A phenylalanine sits on a strand at one side of this binding site, and across from it runs a helical stretch rich in alanine, glycine and serine. The surface belongs to a bacterial DUF1330 domain-containing protein, and the binder facing it is an 81-residue minibinder.

The target sequence: MAAYFIAQYTVNNSDLYADYSAGAGPTLAQYGAELVAFDVGAETIEGTPPGPQTVIIKFDSTEKAKTWYNSPEYQAVVHKRLEATEGFSVISQSMNAGG

The starting binder: SAVDLEELIRSYLSAKNADEVRERVREIKREYPPAFAMLMYLVLMRLKKRYPGVDIPILPGLTDDELIEYVVEVVMKVKAQ

Co-folded model of the target and the binder:
């Protein structure tokens, strides 16, 4: 059953985030991630989002999403994103198991 | 402020030569500096999926300048198909 890594945040340190981007990009390919959305300026419809940058990454399962997040390759750089940003991330399971 | 990945790819594939591709890639670096590297890896991943007959290894550890030249190389390689 497909799963989505969903993050929304403000980027407070552009140079550090750029370092994260360079390190994290290859891990998406390495772990079979499909980037569904990468919006640096998502429009707020209601509520108070923590920031405008919105990322949605699809994986074939929750287990694969967690394998990527906990991988040595991603863990080597994730601290840069956490330090450079304020916001949240979650893993949401798809309602639609693909028929 | 969403980046339209398909529009970027169309722009790169329609360029006349490597120098035009390079300049268009550099425009993204100037416009979206913190996201530049991620955006280029997304371009590479989409090209890899679209052109499965072309060998496009995803190369970690590149500087921004090295990544620019790699994207140019890949774009020119897929255009030759």
């Amino acid at each position: 059953m497909a799963a989505y890594f969903i993050a929304q945040y403000t980027v407070n340190n552009s140079d550090l985030y750029a370092d994260y981007s360079a390190g994290a990009g290859p891990t998406l390919a390495q772990y079979g991630a499909e980037l569904v959305a990468f919006d640096v300026g998502a429009e707020t419809i209601e509520g108070t989002p923590p920031g405008p940058q919105t990322v949605i990454i699809k994986f074939d399962s929750t287990e694969k999403a967690k394998t990527w997040y906990n991988s040595p390759e991603y863990q080597a750089v994730v601290h840069k994103r956490l330090e450079a940003t304020e916001g949240f991330s979650v893993i949401s399971q798809s309602m639609n198991a693909g028929g | 402020s969403a980046v339209d990945l398909e529009e970027l790819i169309r722009s790169y594939l329609s360029a006349k030569n490597a120098d035009e591709v390079r300049e268009r890639v550099r425009e993204i670096k100037r416009e979206y500096p913190p996201a530049f590297a991620m955006l280029m890896y997304l371009v590479l991943m989409r090209l890899k999926k679209r052109y499965p007959g072309v060998d496009i290894p995803i190369l970690p550890g590149l500087t921004d300048d090295e990544l620019i030249e790699y994207v140019v190389e890949v774009v020119m390689k897929v255009k030759a198909q």

The phenylalanine is the target's F38. The binder lays its third helix across the site, with loops reaching in on either side. Each candidate makes a swap or two in the current lead, the best design so far, and swaps always refer to binder residues. Every structure and effect here is computed, with no experimental confirmation.

Could M38L weaken the predicted interaction?

Result: Unlikely; it should stay similar. The binder's methionine lies against the target's S21, A24, G25 and L28, and the shorter leucine keeps only S21 and L28. Elsewhere, binder V3 picks up target F38 and binder M45 picks up target A33, which may offset the loss. The starting design remains the lead.

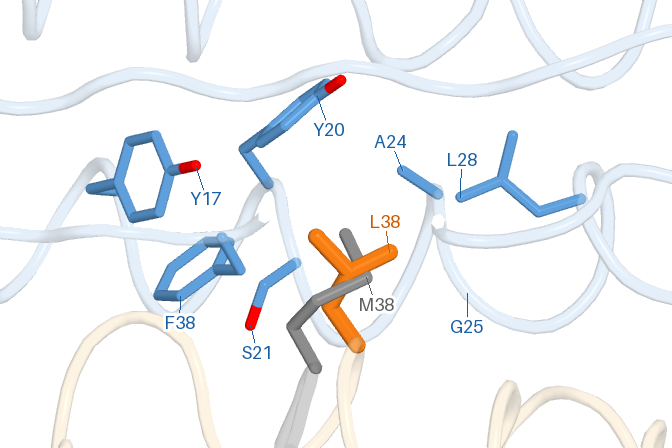
M38L, with the old side chain in gray, the new one in orange, and target residues including S21, A24, G25 and L28 in blue. These views use one predicted model apiece and draw its polar contacts as dashes; the description keeps to bonds found in a majority of the models.

Would S1K + P34Q help or hurt in the prediction?

Result: Hurt. Binder residue 1 goes from grazing the target to hydrogen bonding with the backbone at target D39 and V40. The glutamine keeps proline's contacts, adds target V11, and hydrogen bonds to target S14 and Q53. These gains don't explain the decline, though losing proline's rigidity in the helix might contribute. Neither swap is kept.

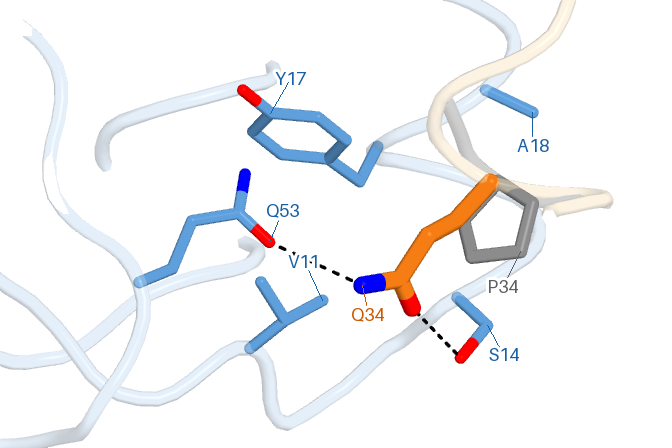
P34Q beside target V11, S14, Y17 and Q53.

Plainly put, is M38F + L42R expected to help or harm binding?

Result: It harms predicted binding badly, and the candidate has no reliable pose. In the lead, binder M38 and L42 cover a hydrophobic patch that includes target L28 and L35. A rigid ring may fit poorly there, and a charged arginine would be costly to bury, but the two effects can't be separated.

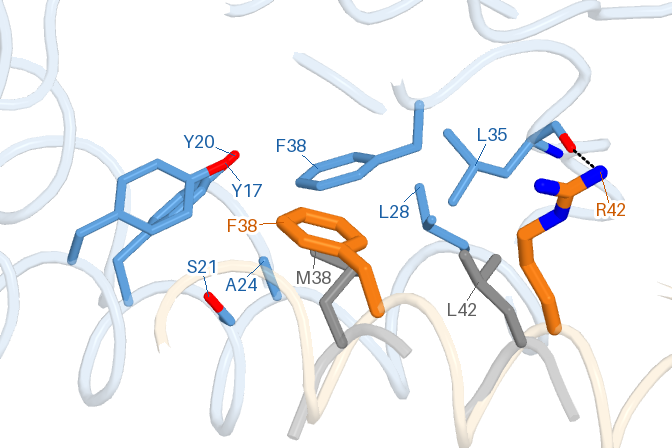
M38F + L42R with target S21, L28, L35 and F38.

Could P60V weaken the modelled interaction?

Result: Yes, it likely does. Both proline and valine rest on the target's P26, so the contacts offer no explanation. Proline restricts the backbone, and it may hold this binder loop in a useful shape. It stays.

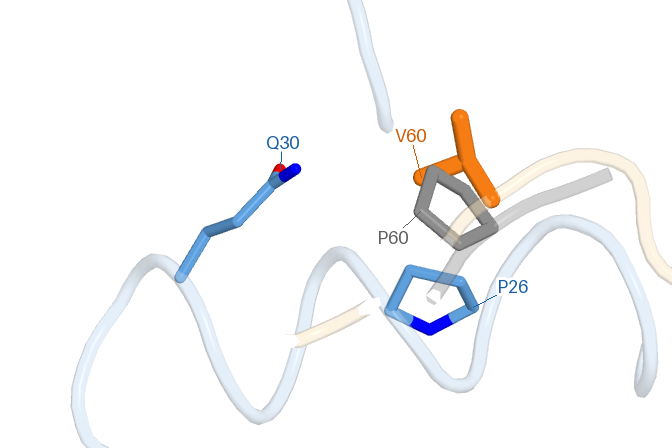
P60V near target P26 and Q30.

Is M45Y predicted to help or hurt?

Result: Help. The methionine touches target L28 and A29, while the tyrosine gives up L28 and spreads across A29, G32 and A33. Such small residues leave an open surface that plausibly suits a flat ring.

Other contacts shift too. Binder V3 and L5 gain target F38 and L35, binder S1 replaces A2 as the hydrogen bond partner of target D39, and binder M38 leaves target A24. This candidate becomes the current lead.

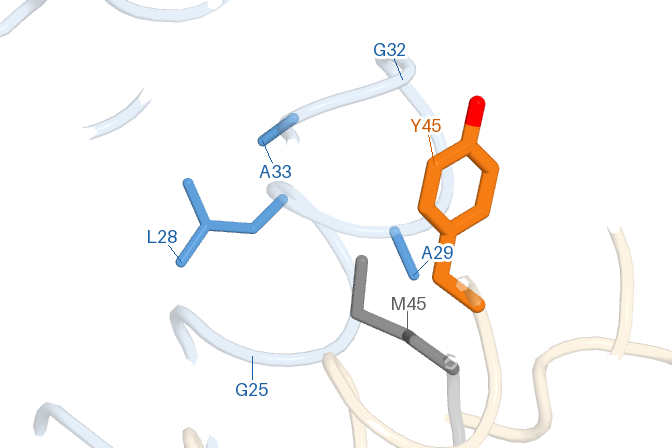
M45Y among target L28, A29, G32 and A33.

Does A37Y + L42I help or harm predicted binding?

Result: It does heavy harm, leaving no trustworthy pose. Binder A37 had been tucked against target S21 and A22, where a tyrosine may be too big. Binder L42 had met target L28 and L35, and isoleucine branches closer to the backbone, which could alter that fit. Either swap could be responsible.

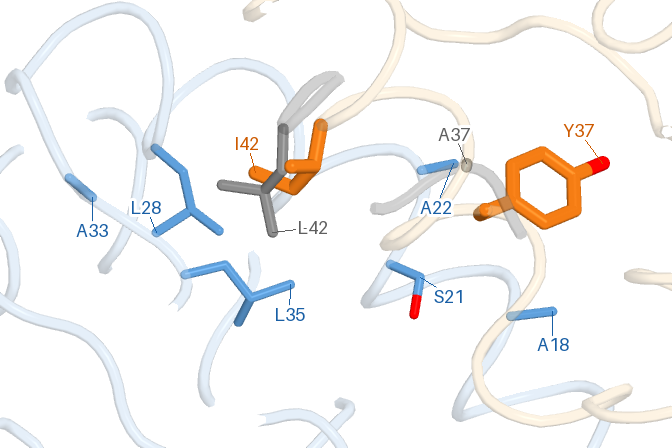
A37Y + L42I with target S21, A22, L28 and L35.

Could F36S weaken the computed interaction?

Result: Yes, probably. Binder residue 36 only brushes target S21, before and after the swap. Yet binder Y32 loses target V40, and binder P34 loses its backbone hydrogen bond to target S21. The phenylalanine may therefore be supporting the binder's own structure, positioning the neighbors that touch the target.

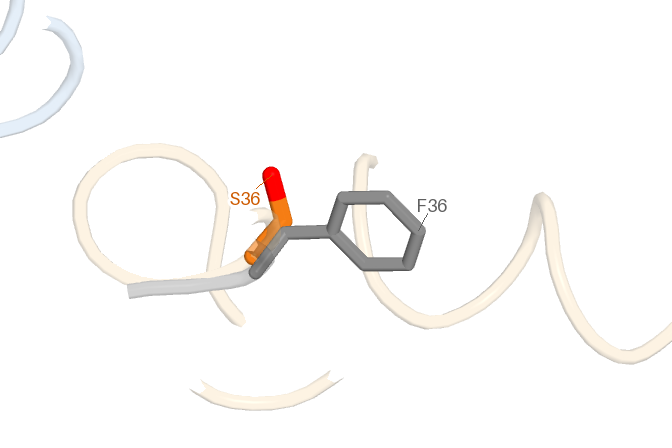
F36S, with no target residue close enough to be drawn.

Would A35Y + A37T help or hurt the modelled interface?

Result: Hurt, by a wide margin. The new tyrosine still touches target F38, adds Y17, V40 and Q53, and hydrogen bonds to Q53, but the alanine's backbone hydrogen bond to target S21 is gone. The threonine meets target S21 and A22 just as alanine did. Extra bulk at either position may keep the binder's helix from seating closely, however many new neighbors it finds.

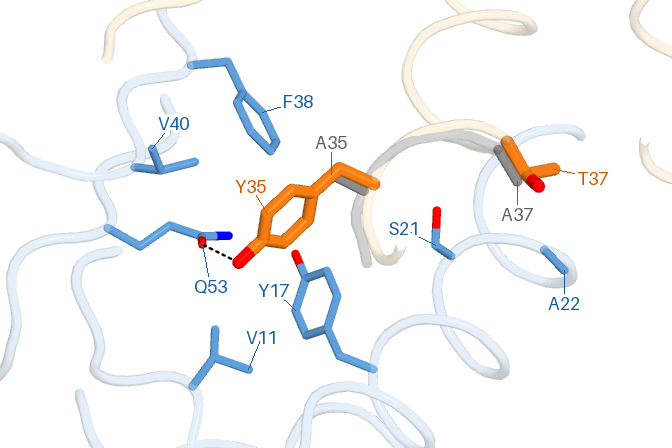
A35Y + A37T with target Y17, S21, A22, F38, V40 and Q53.

What is the forecast for M38Y + L39V, help or harm?

Result: Substantial harm to predicted binding. The tyrosine keeps target S21 and L28 but trades Y17 and Y20 for F38 and V55. The shorter valine loses leucine's hold on target F38 and finds no lasting replacement. Hydrogen bonds from binder A35 and R46 to target S21 and L35 also vanish, as does binder I58's contact with target Q30. Together, the swaps seem to disturb the fit well beyond their own positions.

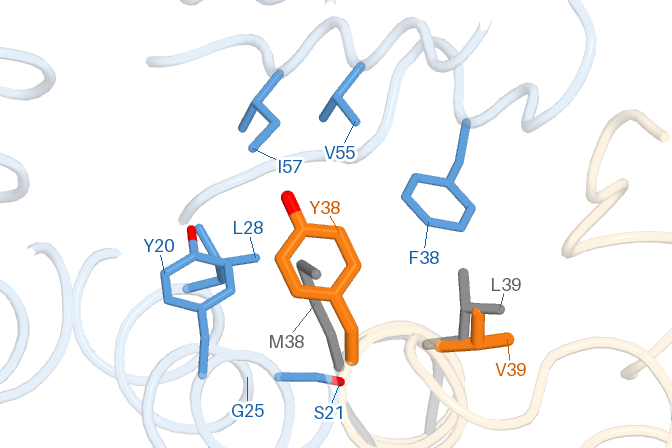
M38Y + L39V with target Y20, S21, L28, F38 and V55.

Could L42M weaken the predicted interaction?

Result: Probably not; it should be about the same. Methionine keeps leucine's contacts with target L28 and L35 and adds A29, while binder Y45 loses target A33 and binder I58 loses target Q30. A flexible hydrophobic side chain appears to be an acceptable substitute, but with no clear gain the lead keeps its leucine.

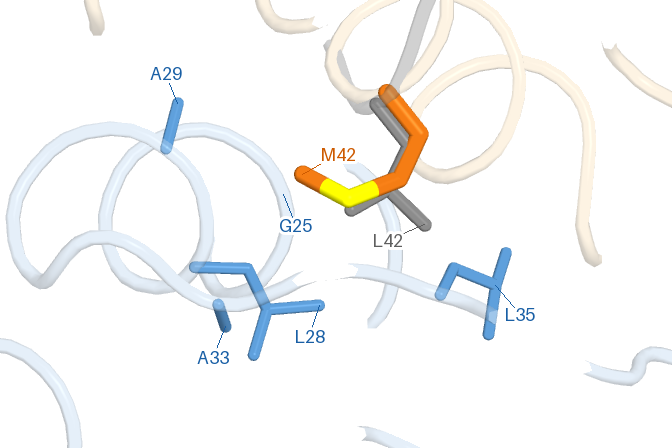
L42M beside target L28, A29 and L35.

Would V3L + M38L help or hurt in the model?

Result: Help. Like the valine before it, binder L3 packs against target F38 and shares a backbone hydrogen bond with it. Binder L38 keeps target S21 and L28 and lets go of Y17 and Y20. The new contacts appear elsewhere, with binder Y32 reaching target F38, L42 reaching target A33, and K49 reaching target E34.

It is tempting to credit V3L, since M38L made little difference earlier, but that was before M45Y was in place. The pair goes forward together in the current lead.

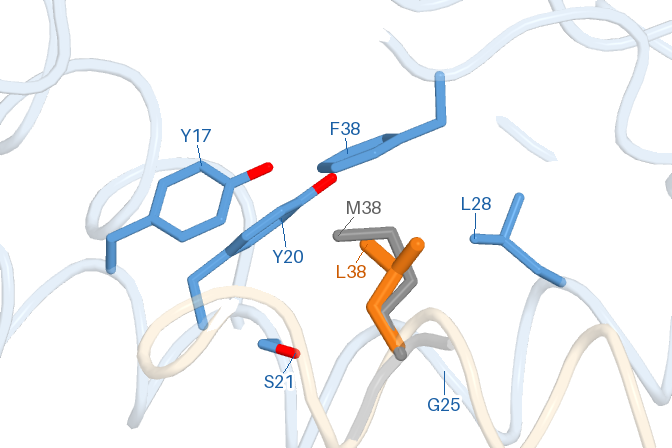
M38L with target Y17, Y20, S21 and L28.

Simply put, should Y41L + Y45M help or harm predicted binding?

Result: Harm, and severely, with no dependable pose to inspect. In the lead, binder Y41 covers target G25 and P26, and binder Y45 covers target A29, G32, A33 and E34. Removing both rings probably strips much of the packing from this shallow surface. Methionine was already the less favored choice at binder position 45, but the leucine's share of the damage is unknown.

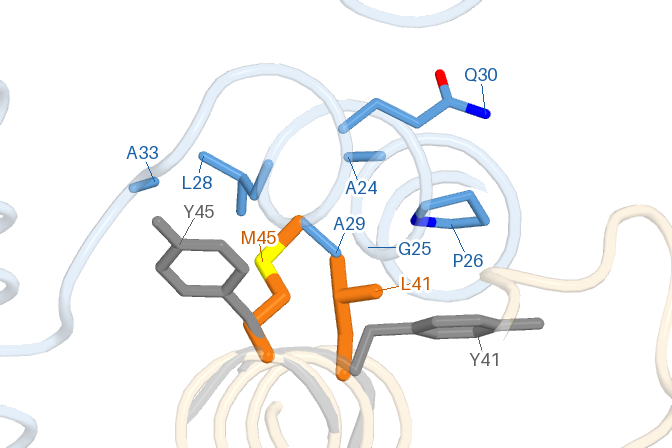
Y41L + Y45M laid onto the earlier design's pose, with target G25, P26, A29 and A33.

Could L39Y + K49F weaken the modelled interaction?

Result: Yes, likely by a lot, and the model cannot place the binder with confidence. Binder L39 had packed against target F38, where a tyrosine might crowd it. Binder K49 had formed a salt bridge with target E34, which an uncharged phenylalanine cannot make. Either change might account for the drop.

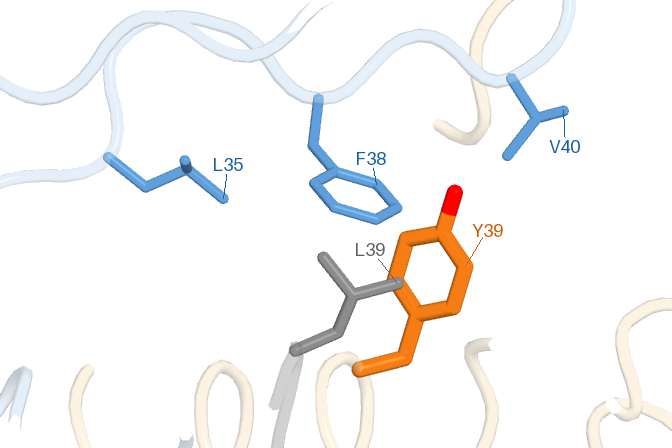
L39Y near target L35, F38 and V40.

Is Y41K + I58Y expected to help or hurt?

Result: Hurt, sharply, and the resulting pose is too uncertain to read. Lysine puts a flexible, charged side chain where a ring lay over target G25 and P26, neither of which offers an opposite charge. Tyrosine adds bulk where binder I58 met target P26, A29 and Q30. Both swaps alter the packing around the target's P26, which may be the trouble.

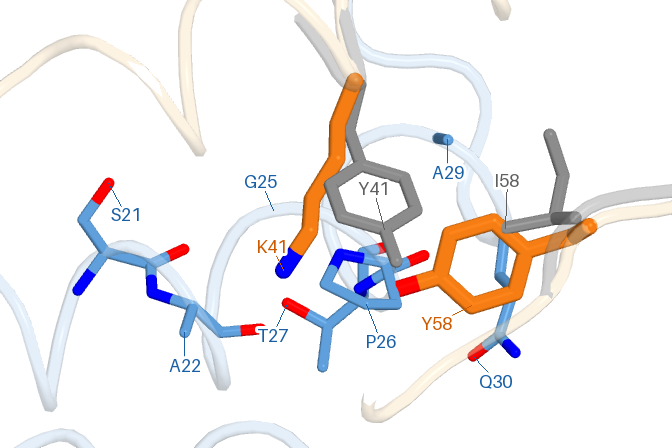
Y41K + I58Y laid onto the earlier design's pose, with target G25, P26, A29 and Q30.

Does L3F + A37E help or harm computed binding?

Result: It harms it. The phenylalanine preserves both the packing and the backbone hydrogen bond with target F38. The glutamate keeps target A22 but loses S21, and brings a charge to a spot that held only a methyl group. Binder Y32 gains a hydrogen bond to target Q53 and binder L38 gains target F38, yet the candidate still falls behind. The glutamate is a reasonable suspect, though it is never tried alone.

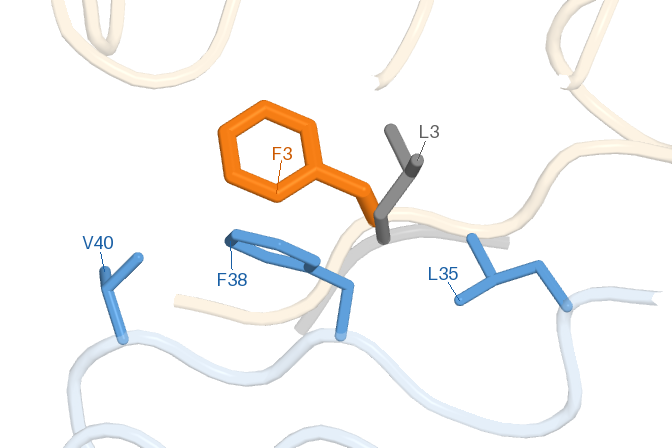
L3F beside target L35, F38 and V40.

Could Y32W + Y41F weaken the predicted interaction?

Result: Yes, and probably a great deal. The tryptophan keeps target F38 and V40, and the phenylalanine keeps target G25 and P26 while adding A29. Binder A37 gains a backbone hydrogen bond to target S21, but binder L3 stops packing against target F38. The larger ring at binder position 32 may displace L3, though these modest changes don't fully explain so big a fall.

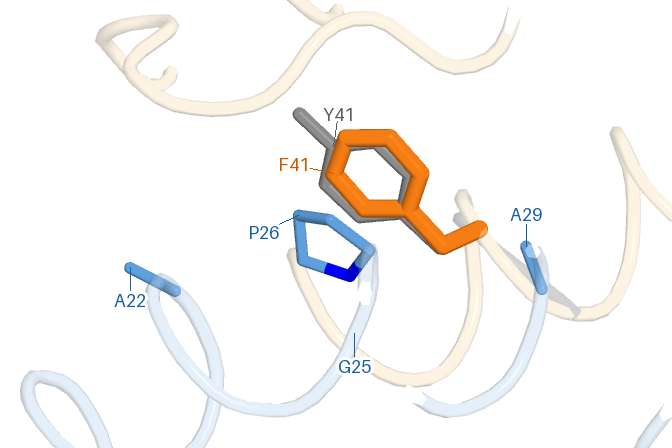
Y41F with target A22, G25, P26 and A29.

Would R46E help or hurt the modelled interaction?

Result: Hurt, greatly. The arginine hydrogen bonds to the backbone of target L35, whereas the glutamate makes no lasting contact. Binder L5, Y32 and L42 also lose target L35, F38 and A33, respectively. Glutamate cannot donate a hydrogen bond to a backbone carbonyl, and its charge may be repelled by the target's nearby E34. The arginine stays.

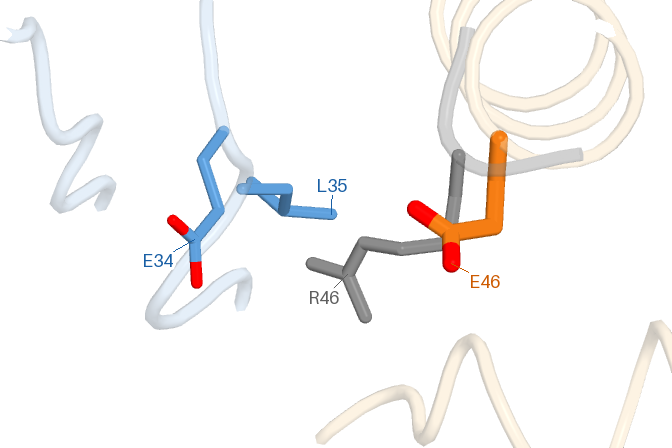
R46E near target E34 and L35.

The best design overall carries V3L + M38L + M45Y. It is predicted to bind far better than the starting binder, with a confidently modelled interface.

Its sequence: SALDLEELIRSYLSAKNADEVRERVREIKREYPPAFALLMYLVLYRLKKRYPGVDIPILPGLTDDELIEYVVEVVMKVKAQ

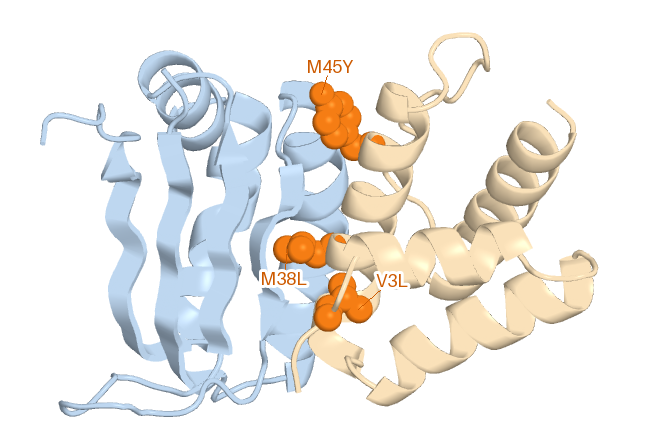
The final complex, with the target in pale blue, the binder in pale orange, and the side chains that differ from the start as orange spheres.

So what does this target want? The predictions favor a binder helix that lies close to the target's small residues. Tyrosine at binder position 45, over target A29, G32 and A33, is the one gain traced to a single swap, and the binder's Y41 continues that aromatic cover over target G25 and P26. In the middle, the favored side chains are hydrophobic and of moderate size: leucine or methionine at binder positions 38 and 42, facing target L28 and L35. Binder L3, Y32 and L39 gather around target F38, with alanines at binder positions 35 and 37 beside target S21.

Along the target's strand, the predictions favor a hydrogen bond from binder R46 to the L35 backbone, and the best design also pairs binder K49 with target E34. Binder F36 and P60 are worth preserving, possibly for the shape they maintain.

The clearest thing to avoid is an acidic residue at binder position 46. Candidates that enlarge the two alanines, put rings at binder positions 38 or 39, place a charge at 42, or replace Y41 also fare poorly in the predictions, although each of those warnings comes from paired swaps.